Mutating an antibody Fv against a Streptomyces transcriptional regulator

The target is a transcriptional regulator from Streptomyces, possibly a single domain of it: MLATRLSAMLPGVATVRVTLRDPRMGWPRIDASAHDEHGKRVRVSHAQSQVAARWIIRAHPEAGWQQSRAFNLRTAELDADGGR

The starting antibody Fv, numbered sequentially along each chain, is: VH: EVKLHQSGAELVNPGASVKISCKAPGYPNGFLYIEWVKQRPGHGLEWIGEIDVSYGSTNYNEKFKDKATFTADTSSNTAYMQLSSLTSDDSAVYYCAKDDFEYWGQGTTVTVSS VL: DIELTQSPSSMYASLGERVTITCKASQDVDDDLNWFQQKPGKSPKTLIYHASNLNDGVPSRFSGSGSGQDYSLIISSLEFEDMGIYYCLQSSEDPLTFGGGTKLELK

The predicted pose of the binder on its target:
């Protein structure tokens, strides 16, 4: 469900990396980046990146977000650190 | 205050290479993009490309693909740009920036002598 | 490549005046349009990101508006420290491209 919705919104994207920025850097911010199946960055709009990140965060309430985490759109799995 | 620190000014001969560094202290997190920008006197700003410091993946503006080479040292949060086969057209101020241009380095002046 | 056309290329304005600088994109950039200020001898400073969001530490007299292809940077009441060159940047697609700049000088 989540992976299917994200794939429809983000064509060509294989993973989304998500981080919550340290509050000491100003307002808490959601950093998100999208990557294709080869690991190359795919430009997505700011609005789309924020929606995607919030959906991923909400779907994983027990995950920590102070490190970047990668959500794989093919497997629907959340990796612990940037999809290593 | 977040500050990016670039290496100092360079005066170089035509045909040589130069390597500019950009250190981004204070970000131990899992992703950090460094953008590289060229500014010539009387010209605007040109995006050269970007590097993901954590994973080393690069993305070049096609115009600069044969001119610039990006590398990074993840342990020191430092990105590098090497400019090769220098000509007078490469004389410029080069900036690094991070977090989609939210923070900028102080600039590095490269002067290619005649 | 997306072309950004800034208008005017230069202008003079008085202290306290409302200043509007425009940036027109050759295609829809979906609000991925940013504004920068560069003072003489200094690096650029980000004012506005994503069309309308004020960057930290930027005075509230600055604002951004627009959508699609047409964007504006607005200074509600010009101050002496606002002199410099203003640039827009699109981050919608590669290669990222800047506008040609707008030089703002006090009368």
């Amino acid at each position: 469900m989540l992976a299917t919705r994200l794939s429809a919104m983000l064509p060509g994207v294989a993973t989304v990396r998500v981080t919550l920025r340290d509050p000491r850097m100003g307002w808490p911010r959601i950093d998100a980046s999208a990557h294709d199946e080869h690991g190359k960055r795919v430009r997505v709009s700011h609005a789309q990146s924020q929606v995607a990140a919030r959906w991923i965060i909400r779907a994983h309430p027990e995950a920590g977000w102070q490190q970047s985490r990668a959500f794989n759109l093919r497997t629907a799995e959340l990796d612990a650190d940037g999809g290593r | 205050e977040v500050k990016l620190h670039q290496s100092g000014a360079e005066l170089v001969n035509p045909g040589a290479s130069v390597k500019i560094s950009c250190k981004a202290p204070g970000y131990p997190n899992g992703f950090l993009y460094i953008e590289w920008v060229k500014q010539r006197p009387g010209h605007g700003l040109e995006w050269i490309g970007e590097i993901d410091v954590s994973y080393g993946s690069t993305n070049y503006n096609e115009k600069f693909k044969d001119k610039a080479t990006f590398t990074a040292d993840t342990s020191s949060n430092t990105a590098y740009m090497q400019l090769s086969s220098l000509t007078s057209d490469d004389s410029a101020v080069y900036y690094c920036a991070k977090d989609d241009f939210e923070y900028w380095g102080q600039g590095t002046t490269v002067t290619v002598s005649s | 490549d997306i072309e950004l056309t800034q208008s005017p290329s230069s202008m003079y304005a008085s202290l306290g005046e409302r200043v509007t600088i425009t940036c027109k994109a050759s295609q829809d950039v979906d609000d991925d349009l940013n504004w920068f200020q560069q003072k003489p001898g200094k690096s650029p400073k980000t004012l506005i990101y994503h069309a309308s969001n004020l960057n930290d530490g930027v005075p509230s007299r600055f604002s951004g508006s627009g959508s699609g292809q047409d964007y504006s940077l607005i200074i509600s009441s010009l101050e002496f420290e606002d002199m410099g060159i203003y640039y827009c940047l699109q981050s919608s697609e590669d290669p990222l491209t800047f506008g040609g700049g707008t030089k703002l000088e006090l009368k």

All the structures and binding effects described here are computed predictions, not measurements.

The first mutant combines heavy-chain Y33H and D100N, and it comes out far behind the starting design in the prediction. In that design, Tyr33 hydrogen-bonds to target His35 and lies against target Arg41, while Asp100 forms a salt bridge with the same arginine. Histidine has less reach than tyrosine, and asparagine lacks aspartate's charge. The mutant has no reliable pose, and either mutation could be responsible. The starting design remains the current lead.

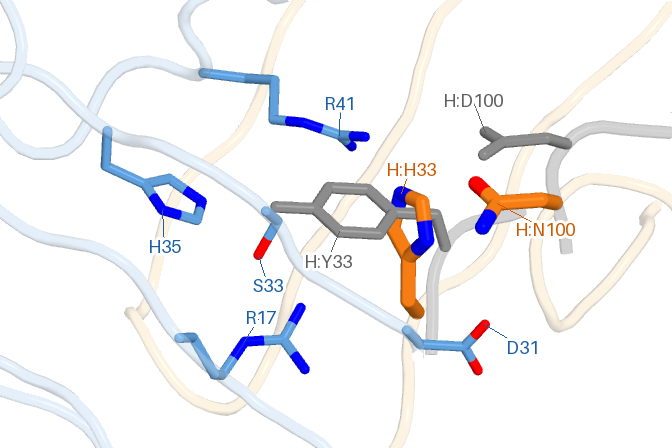
Heavy-chain Y33H and D100N near target Asp31, His35 and Arg41, with old side chains in gray, new ones in orange and target residues in blue. Throughout, dashed lines are the polar contacts of just the one model drawn; only those that persist from model to model count as bonds in the text.

Heavy-chain E50Y with Y55F also underperforms badly in silico. In the current lead, Glu50 of CDR-H2 pairs with Arg41 and Arg43 in a target loop, and Tyr55 rests on target Arg17. The model cannot place the mutant with confidence. Losing the charge at position 50 seems a bigger disturbance than losing a hydroxyl at 55, but this pair does not separate the two.

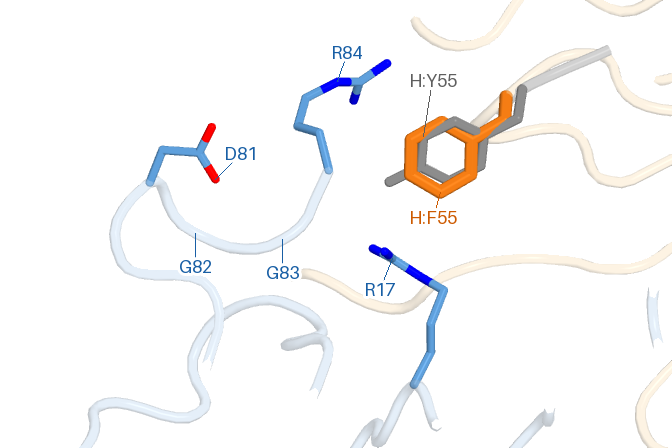
Heavy-chain Y55F with target Arg17, Asp81 and Arg84.

With heavy-chain D52S alone, predicted binding is reduced. Asp52, also in CDR-H2, forms a salt bridge with Arg17 on a target strand. Serine is shorter and neutral, and the mutant finds no dependable pose, which suggests that the charge pair helps locate this loop. Asp52 stays.

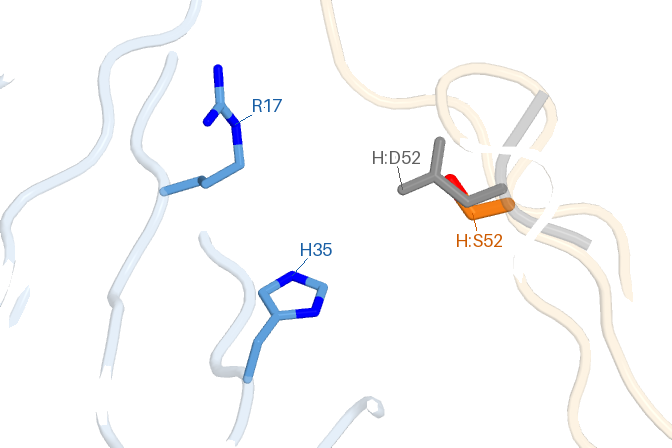
Heavy-chain D52S with target Arg17 and His35.

Heavy-chain Y55R comes out ahead in the prediction. Arg55 lies against target Arg17, as the tyrosine did, and adds a salt bridge to Asp81 near the target's C-terminus. This puts two positive charges close together, but arginines can stack when nearby acids offset the repulsion, as target Asp81 and heavy-chain Asp52 may do here. CDR-H1 also gains contacts, with Tyr27 touching target Arg21 and Asn29 reaching target Gln66 and the backbone of Leu20. This mutant becomes the current lead.

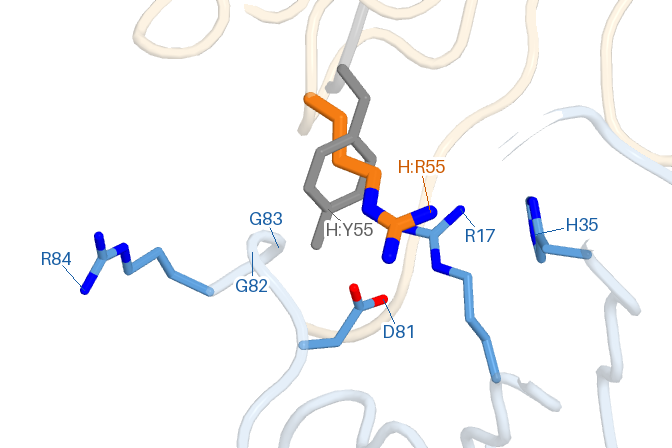
Heavy-chain Y55R with target Arg17, His35 and Asp81.

When heavy-chain D100K and E102A are added in CDR-H3, the modelled interaction gets much stronger. The two acids had formed salt bridges with target Arg41 and Arg29, respectively. Lys100 instead pairs with target Asp31, hydrogen-bonds to His46 and Ser49 in a target helix, and lies against target Trp27. Lysine suits such a spot because its hydrocarbon stem can cover a ring while its charged tip reaches polar partners. Ala102 touches Trp27 too.

Neighboring residues join in: heavy-chain Lys98 hydrogen-bonds to the backbone of target Met25, and heavy-chain Asp99 to that of Trp27. Heavy-chain Tyr27 and Phe31 let go of target Arg21 and Ser68, respectively. The gain belongs to the two mutations together, and both join Y55R in the current lead.

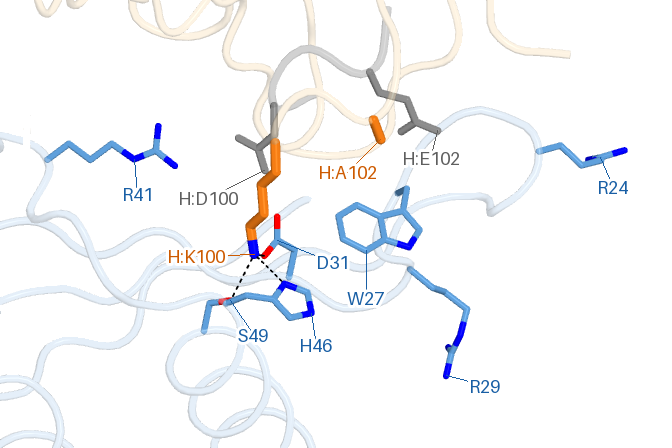
Heavy-chain D100K and E102A with target Trp27, Arg29, Asp31, Arg41, His46 and Ser49.

A mutant carrying heavy-chain Y33W and K100I is far less likely to bind, by the model. In the current lead, Tyr33 hydrogen-bonds to target Arg17, Ser33 and His35. Tryptophan is bulkier and lacks the hydroxyl, while isoleucine cannot reproduce the salt bridge or hydrogen bonds of Lys100. No trustworthy pose emerges, and either loss could account for it.

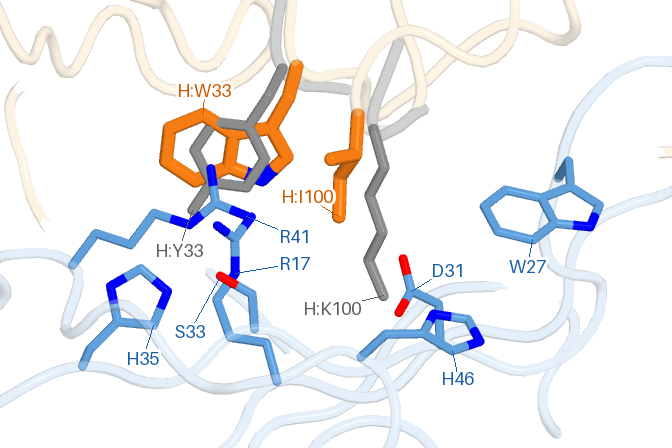
Heavy-chain Y33W and K100I, laid onto the earlier design's pose, with target Trp27, Asp31, Ser33 and His35.

Heavy-chain Y27S together with light-chain Y49F leaves predicted binding essentially unchanged. Neither tyrosine nor serine at heavy-chain position 27 keeps a steady hold on the target. In the light-chain framework, Phe49 sits against target Trp27 and His46 just as Tyr49 does, so the ring appears to suffice without the hydroxyl. Neither mutation is carried forward.

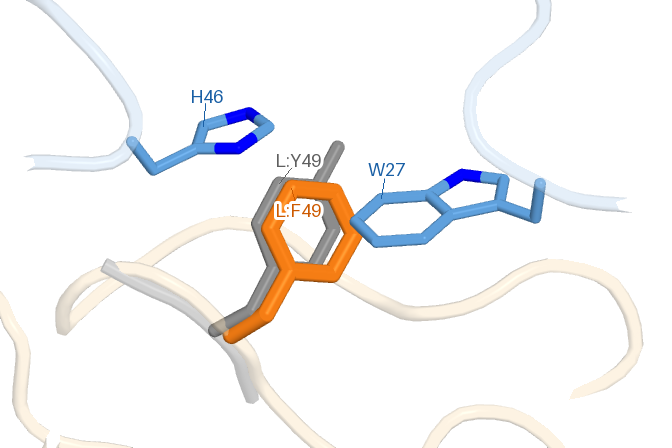
Light-chain Y49F with target Trp27 and His46.

Heavy-chain G30R falls far behind the current lead in the prediction. Gly30 of CDR-H1 only grazes target Thr19 and Ser68. Arg30 hydrogen-bonds to the Ser68 backbone and pairs with target Asp79, though it also comes close to the like charge of target Arg69. The pose shifts, drawing heavy-chain Phe31 away from target Val18 and Thr19 toward Ser68 and Arg69, and heavy-chain Pro25 leaves target Met25. The new contacts apparently do not repay the packing they displace.

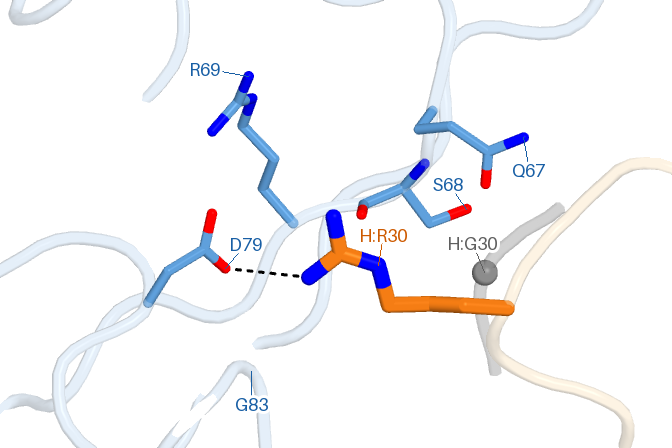
Heavy-chain G30R with target Ser68, Arg69 and Asp79, the old binder laid onto the new pose.

With heavy-chain Y27D and N59F, the modelled interaction gets much weaker. Tyr27 has no lasting target contact, and Asn59 of CDR-H2 only brushes target Arg43. The mutant has no well-defined pose, and the old contacts do not explain why. Position 27 accepted serine earlier, but that does not tell us whether it accepts a charge.

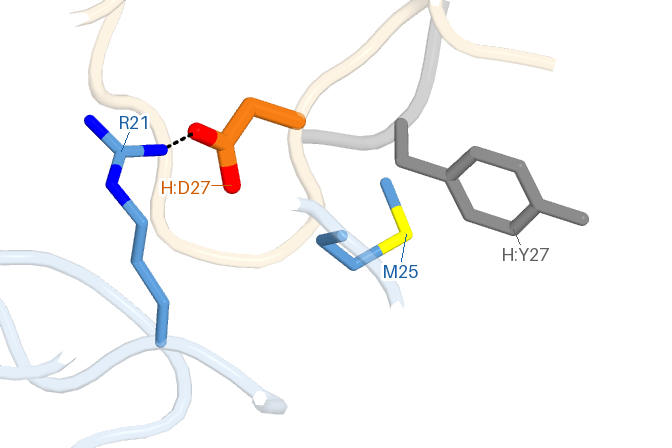
Heavy-chain Y27D with target Arg21 and Met25.

Heavy-chain E35D sharply reduces predicted binding. It keeps the charge and shortens the side chain by one methylene, yet the model no longer settles on a pose. Glu35, in CDR-H1, makes only marginal contact with target Arg41, so direct contacts say little here. Its length may matter for supporting neighboring loops or for keeping a charge near that arginine.

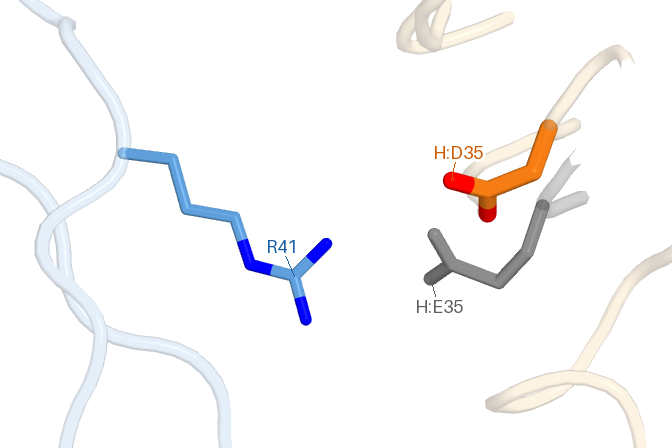
Heavy-chain E35D with target Arg41.

Heavy-chain K100D, which restores the original aspartate while keeping Ala102, underperforms by a wide margin in silico. The contacts of Lys100 with target Trp27, Asp31, His46 and Ser49 vanish, and Asp100 hardly reaches target Arg41. Heavy-chain Val2, Pro25 and Lys98 all lose target Met25, although heavy-chain Tyr27 regains target Arg21. This mutant isolates position 100 and shows that the current lead's predicted advantage depends on the lysine. Whether Ala102 also helps remains open.

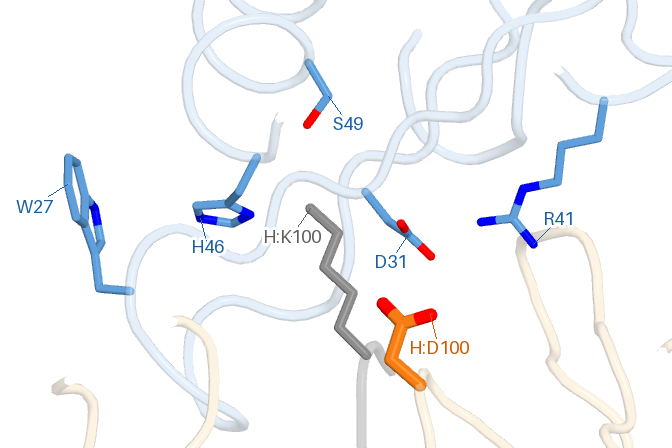
Heavy-chain K100D with target Trp27, Asp31, Arg41, His46 and Ser49.

Light-chain L96D makes the antibody much less likely to bind, by the model. Leu96 of CDR-L3 gives target Arg43 a nonpolar surface to lie on. Asp96 forms a salt bridge with target Arg41 instead, and the antibody docks in a different pose. An acid can look attractive beside arginines, but the leucine's packing seems to be worth more here.

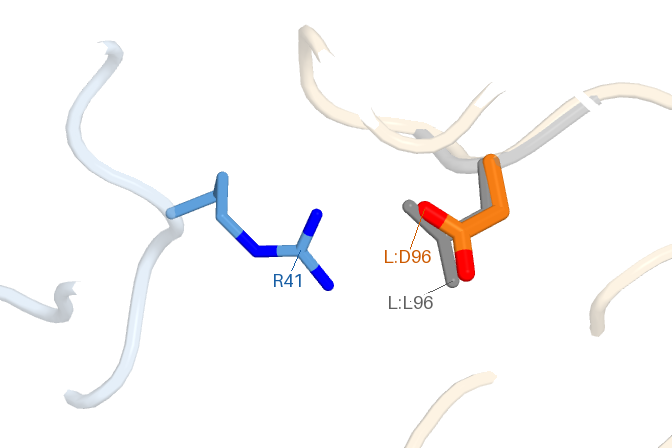
Light-chain L96D with target Arg41, the old binder laid onto the new pose.

Heavy-chain Y33N on its own comes out far behind in the prediction. Asparagine can form hydrogen bonds, but it is probably too short to reach target Arg17, Ser33 and His35 as the tyrosine does, and it has no ring to set against target Arg41. The pose becomes uncertain. With no second mutation involved, the loss can be traced to position 33.

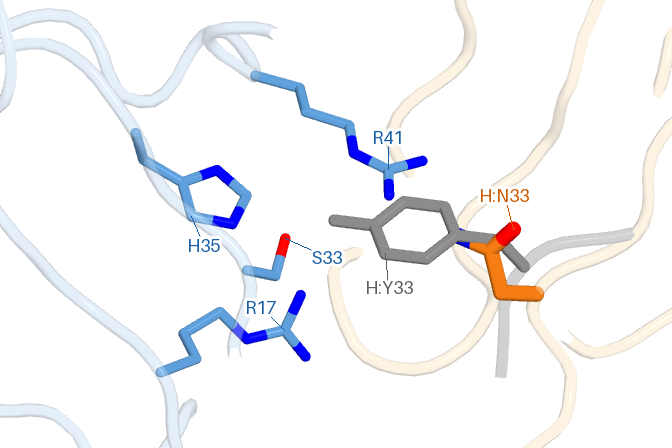
Heavy-chain Y33N, laid onto the earlier design's pose, with target Arg17, Ser33, His35 and Arg41.

After heavy-chain E50Q, the modelled interaction is far weaker. Glutamine has nearly the shape of glutamate but cannot form its salt bridges with target Arg41 and Arg43, and no convincing pose is found. That points to the charge itself as the requirement, which also fits the earlier mutant containing E50Y.

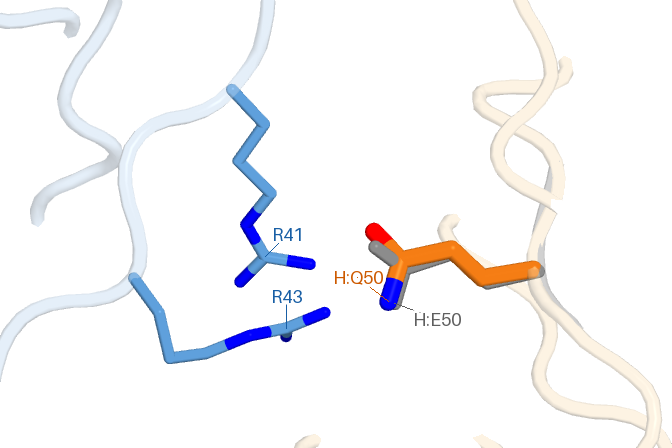
Heavy-chain E50Q, laid onto the earlier design's pose, with target Arg41 and Arg43.

Pairing heavy-chain F31Y with Y33T greatly reduces predicted binding. Phe31 of CDR-H1 lies across two target strands, covering Arg17 to Thr19 and Asp31 to Ser33, while its backbone hydrogen-bonds to target Arg21. The mutant adds a hydroxyl to that ring and replaces the long aromatic side chain at position 33 with a short one. It cannot be placed reliably, and the pair alone does not show how much each mutation costs.

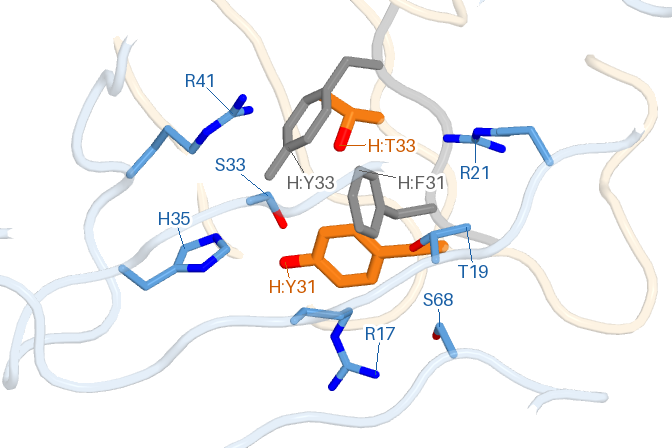
Heavy-chain F31Y and Y33T with target Arg17, Thr19, Ser33, His35 and Arg41.

Heavy-chain F31Y by itself also underperforms heavily in silico. Tyr31 gains a hydrogen bond to target Asp31 and still touches target Ser33, but loses target Arg17, Val18, Thr19, Arg21 and Ala32. Heavy-chain Tyr33 gives up its hydrogen bonds to target Arg17 and Ser33, and heavy-chain Pro25 loses target Met25. A likely reading is that accommodating the hydroxyl pulls the ring out of its seat and disturbs its neighbors.

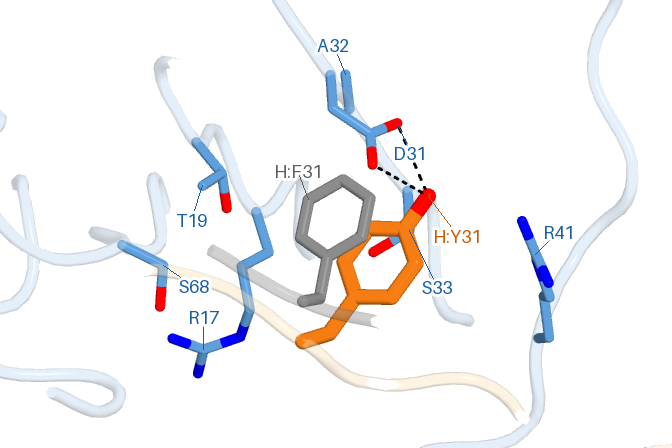
Heavy-chain F31Y with target Arg17, Thr19, Asp31, Ala32 and Ser33.

Heavy-chain Y33W with K100G lands far behind in the prediction. Glycine removes the side chain that linked target Trp27, Asp31 and the helix, and tryptophan again alters the hydrogen bonding available at position 33. The model offers no firm pose. Since tryptophan appears only alongside the loss of Lys100, its own effect is unknown.

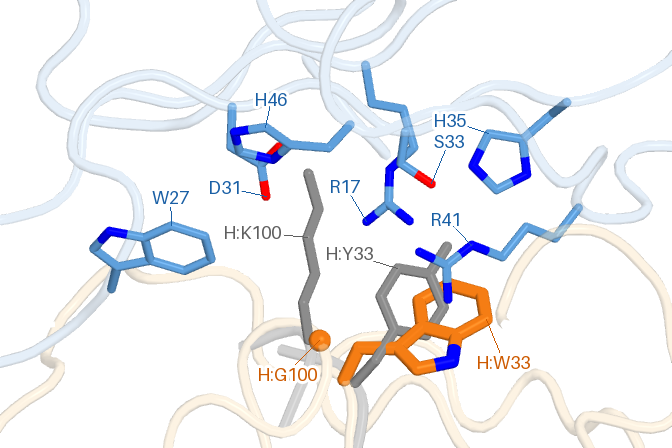
Heavy-chain Y33W and K100G, laid onto the earlier design's pose, with target Trp27, Asp31, Ser33, His35 and His46.

For heavy-chain R55K with A102Q, predicted binding is about the same as for the current lead. Lys55 lies against target Arg17 and keeps the salt bridge to target Asp81, and Gln102 touches target Trp27 as the alanine does. Heavy-chain Pro25 slips off target Met25 with no evident penalty. Both positions seem to allow some latitude, and the current lead is retained.

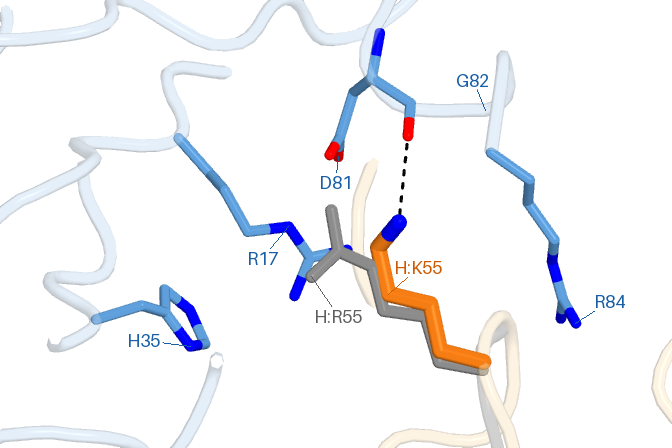
Heavy-chain R55K with target Arg17 and Asp81.

The best design overall carries heavy-chain Y55R, D100K and E102A. It comes out far ahead of the starting design in the prediction and has a confidently modelled interface. Its sequence is: VH: EVKLHQSGAELVNPGASVKISCKAPGYPNGFLYIEWVKQRPGHGLEWIGEIDVSRGSTNYNEKFKDKATFTADTSSNTAYMQLSSLTSDDSAVYYCAKDKFAYWGQGTTVTVSS VL: DIELTQSPSSMYASLGERVTITCKASQDVDDDLNWFQQKPGKSPKTLIYHASNLNDGVPSRFSGSGSGQDYSLIISSLEFEDMGIYYCLQSSEDPLTFGGGTKLELK

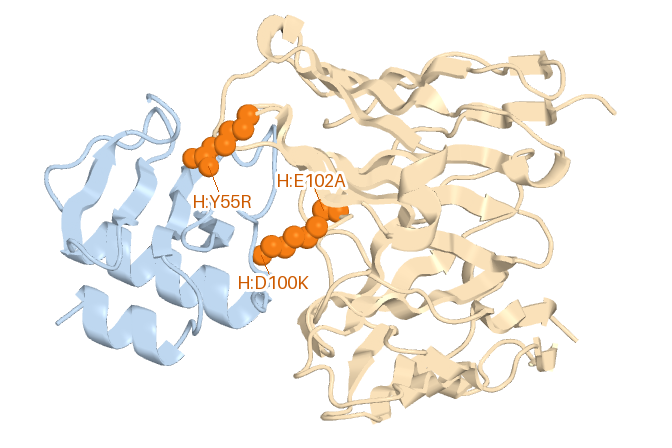
The whole final complex, with the target in pale blue, the binder in pale orange and the side chains that differ from the start as orange spheres.

Against this target, the predictions favor charges matched to their local partners. Acids at heavy-chain positions 50 and 52 serve target Arg41, Arg43 and Arg17. Yet even on this arginine-rich surface, a long positive side chain is favored at heavy-chain position 55, within reach of target Asp81, and lysine at heavy-chain position 100, where it joins target Asp31, Trp27 and the helix.

They also favor precise packing: heavy-chain Phe31 across the target strands, heavy-chain Tyr33 among target Arg17, Ser33 and His35, and light-chain Leu96 against target Arg43. There appears to be more freedom at light-chain position 49, where either tyrosine or phenylalanine covers target Trp27 and His46, and at heavy-chain position 102, where alanine or glutamine will do.

The changes to avoid, by the model, are neutralizing heavy-chain Glu50 or Asp52, shortening heavy-chain Tyr33 or Glu35, and returning an acid to heavy-chain position 100. Arginine at heavy-chain position 30, tyrosine at heavy-chain position 31 and aspartate at light-chain position 96 are disfavored too, as each gains a polar contact while giving up packing that seems to matter more.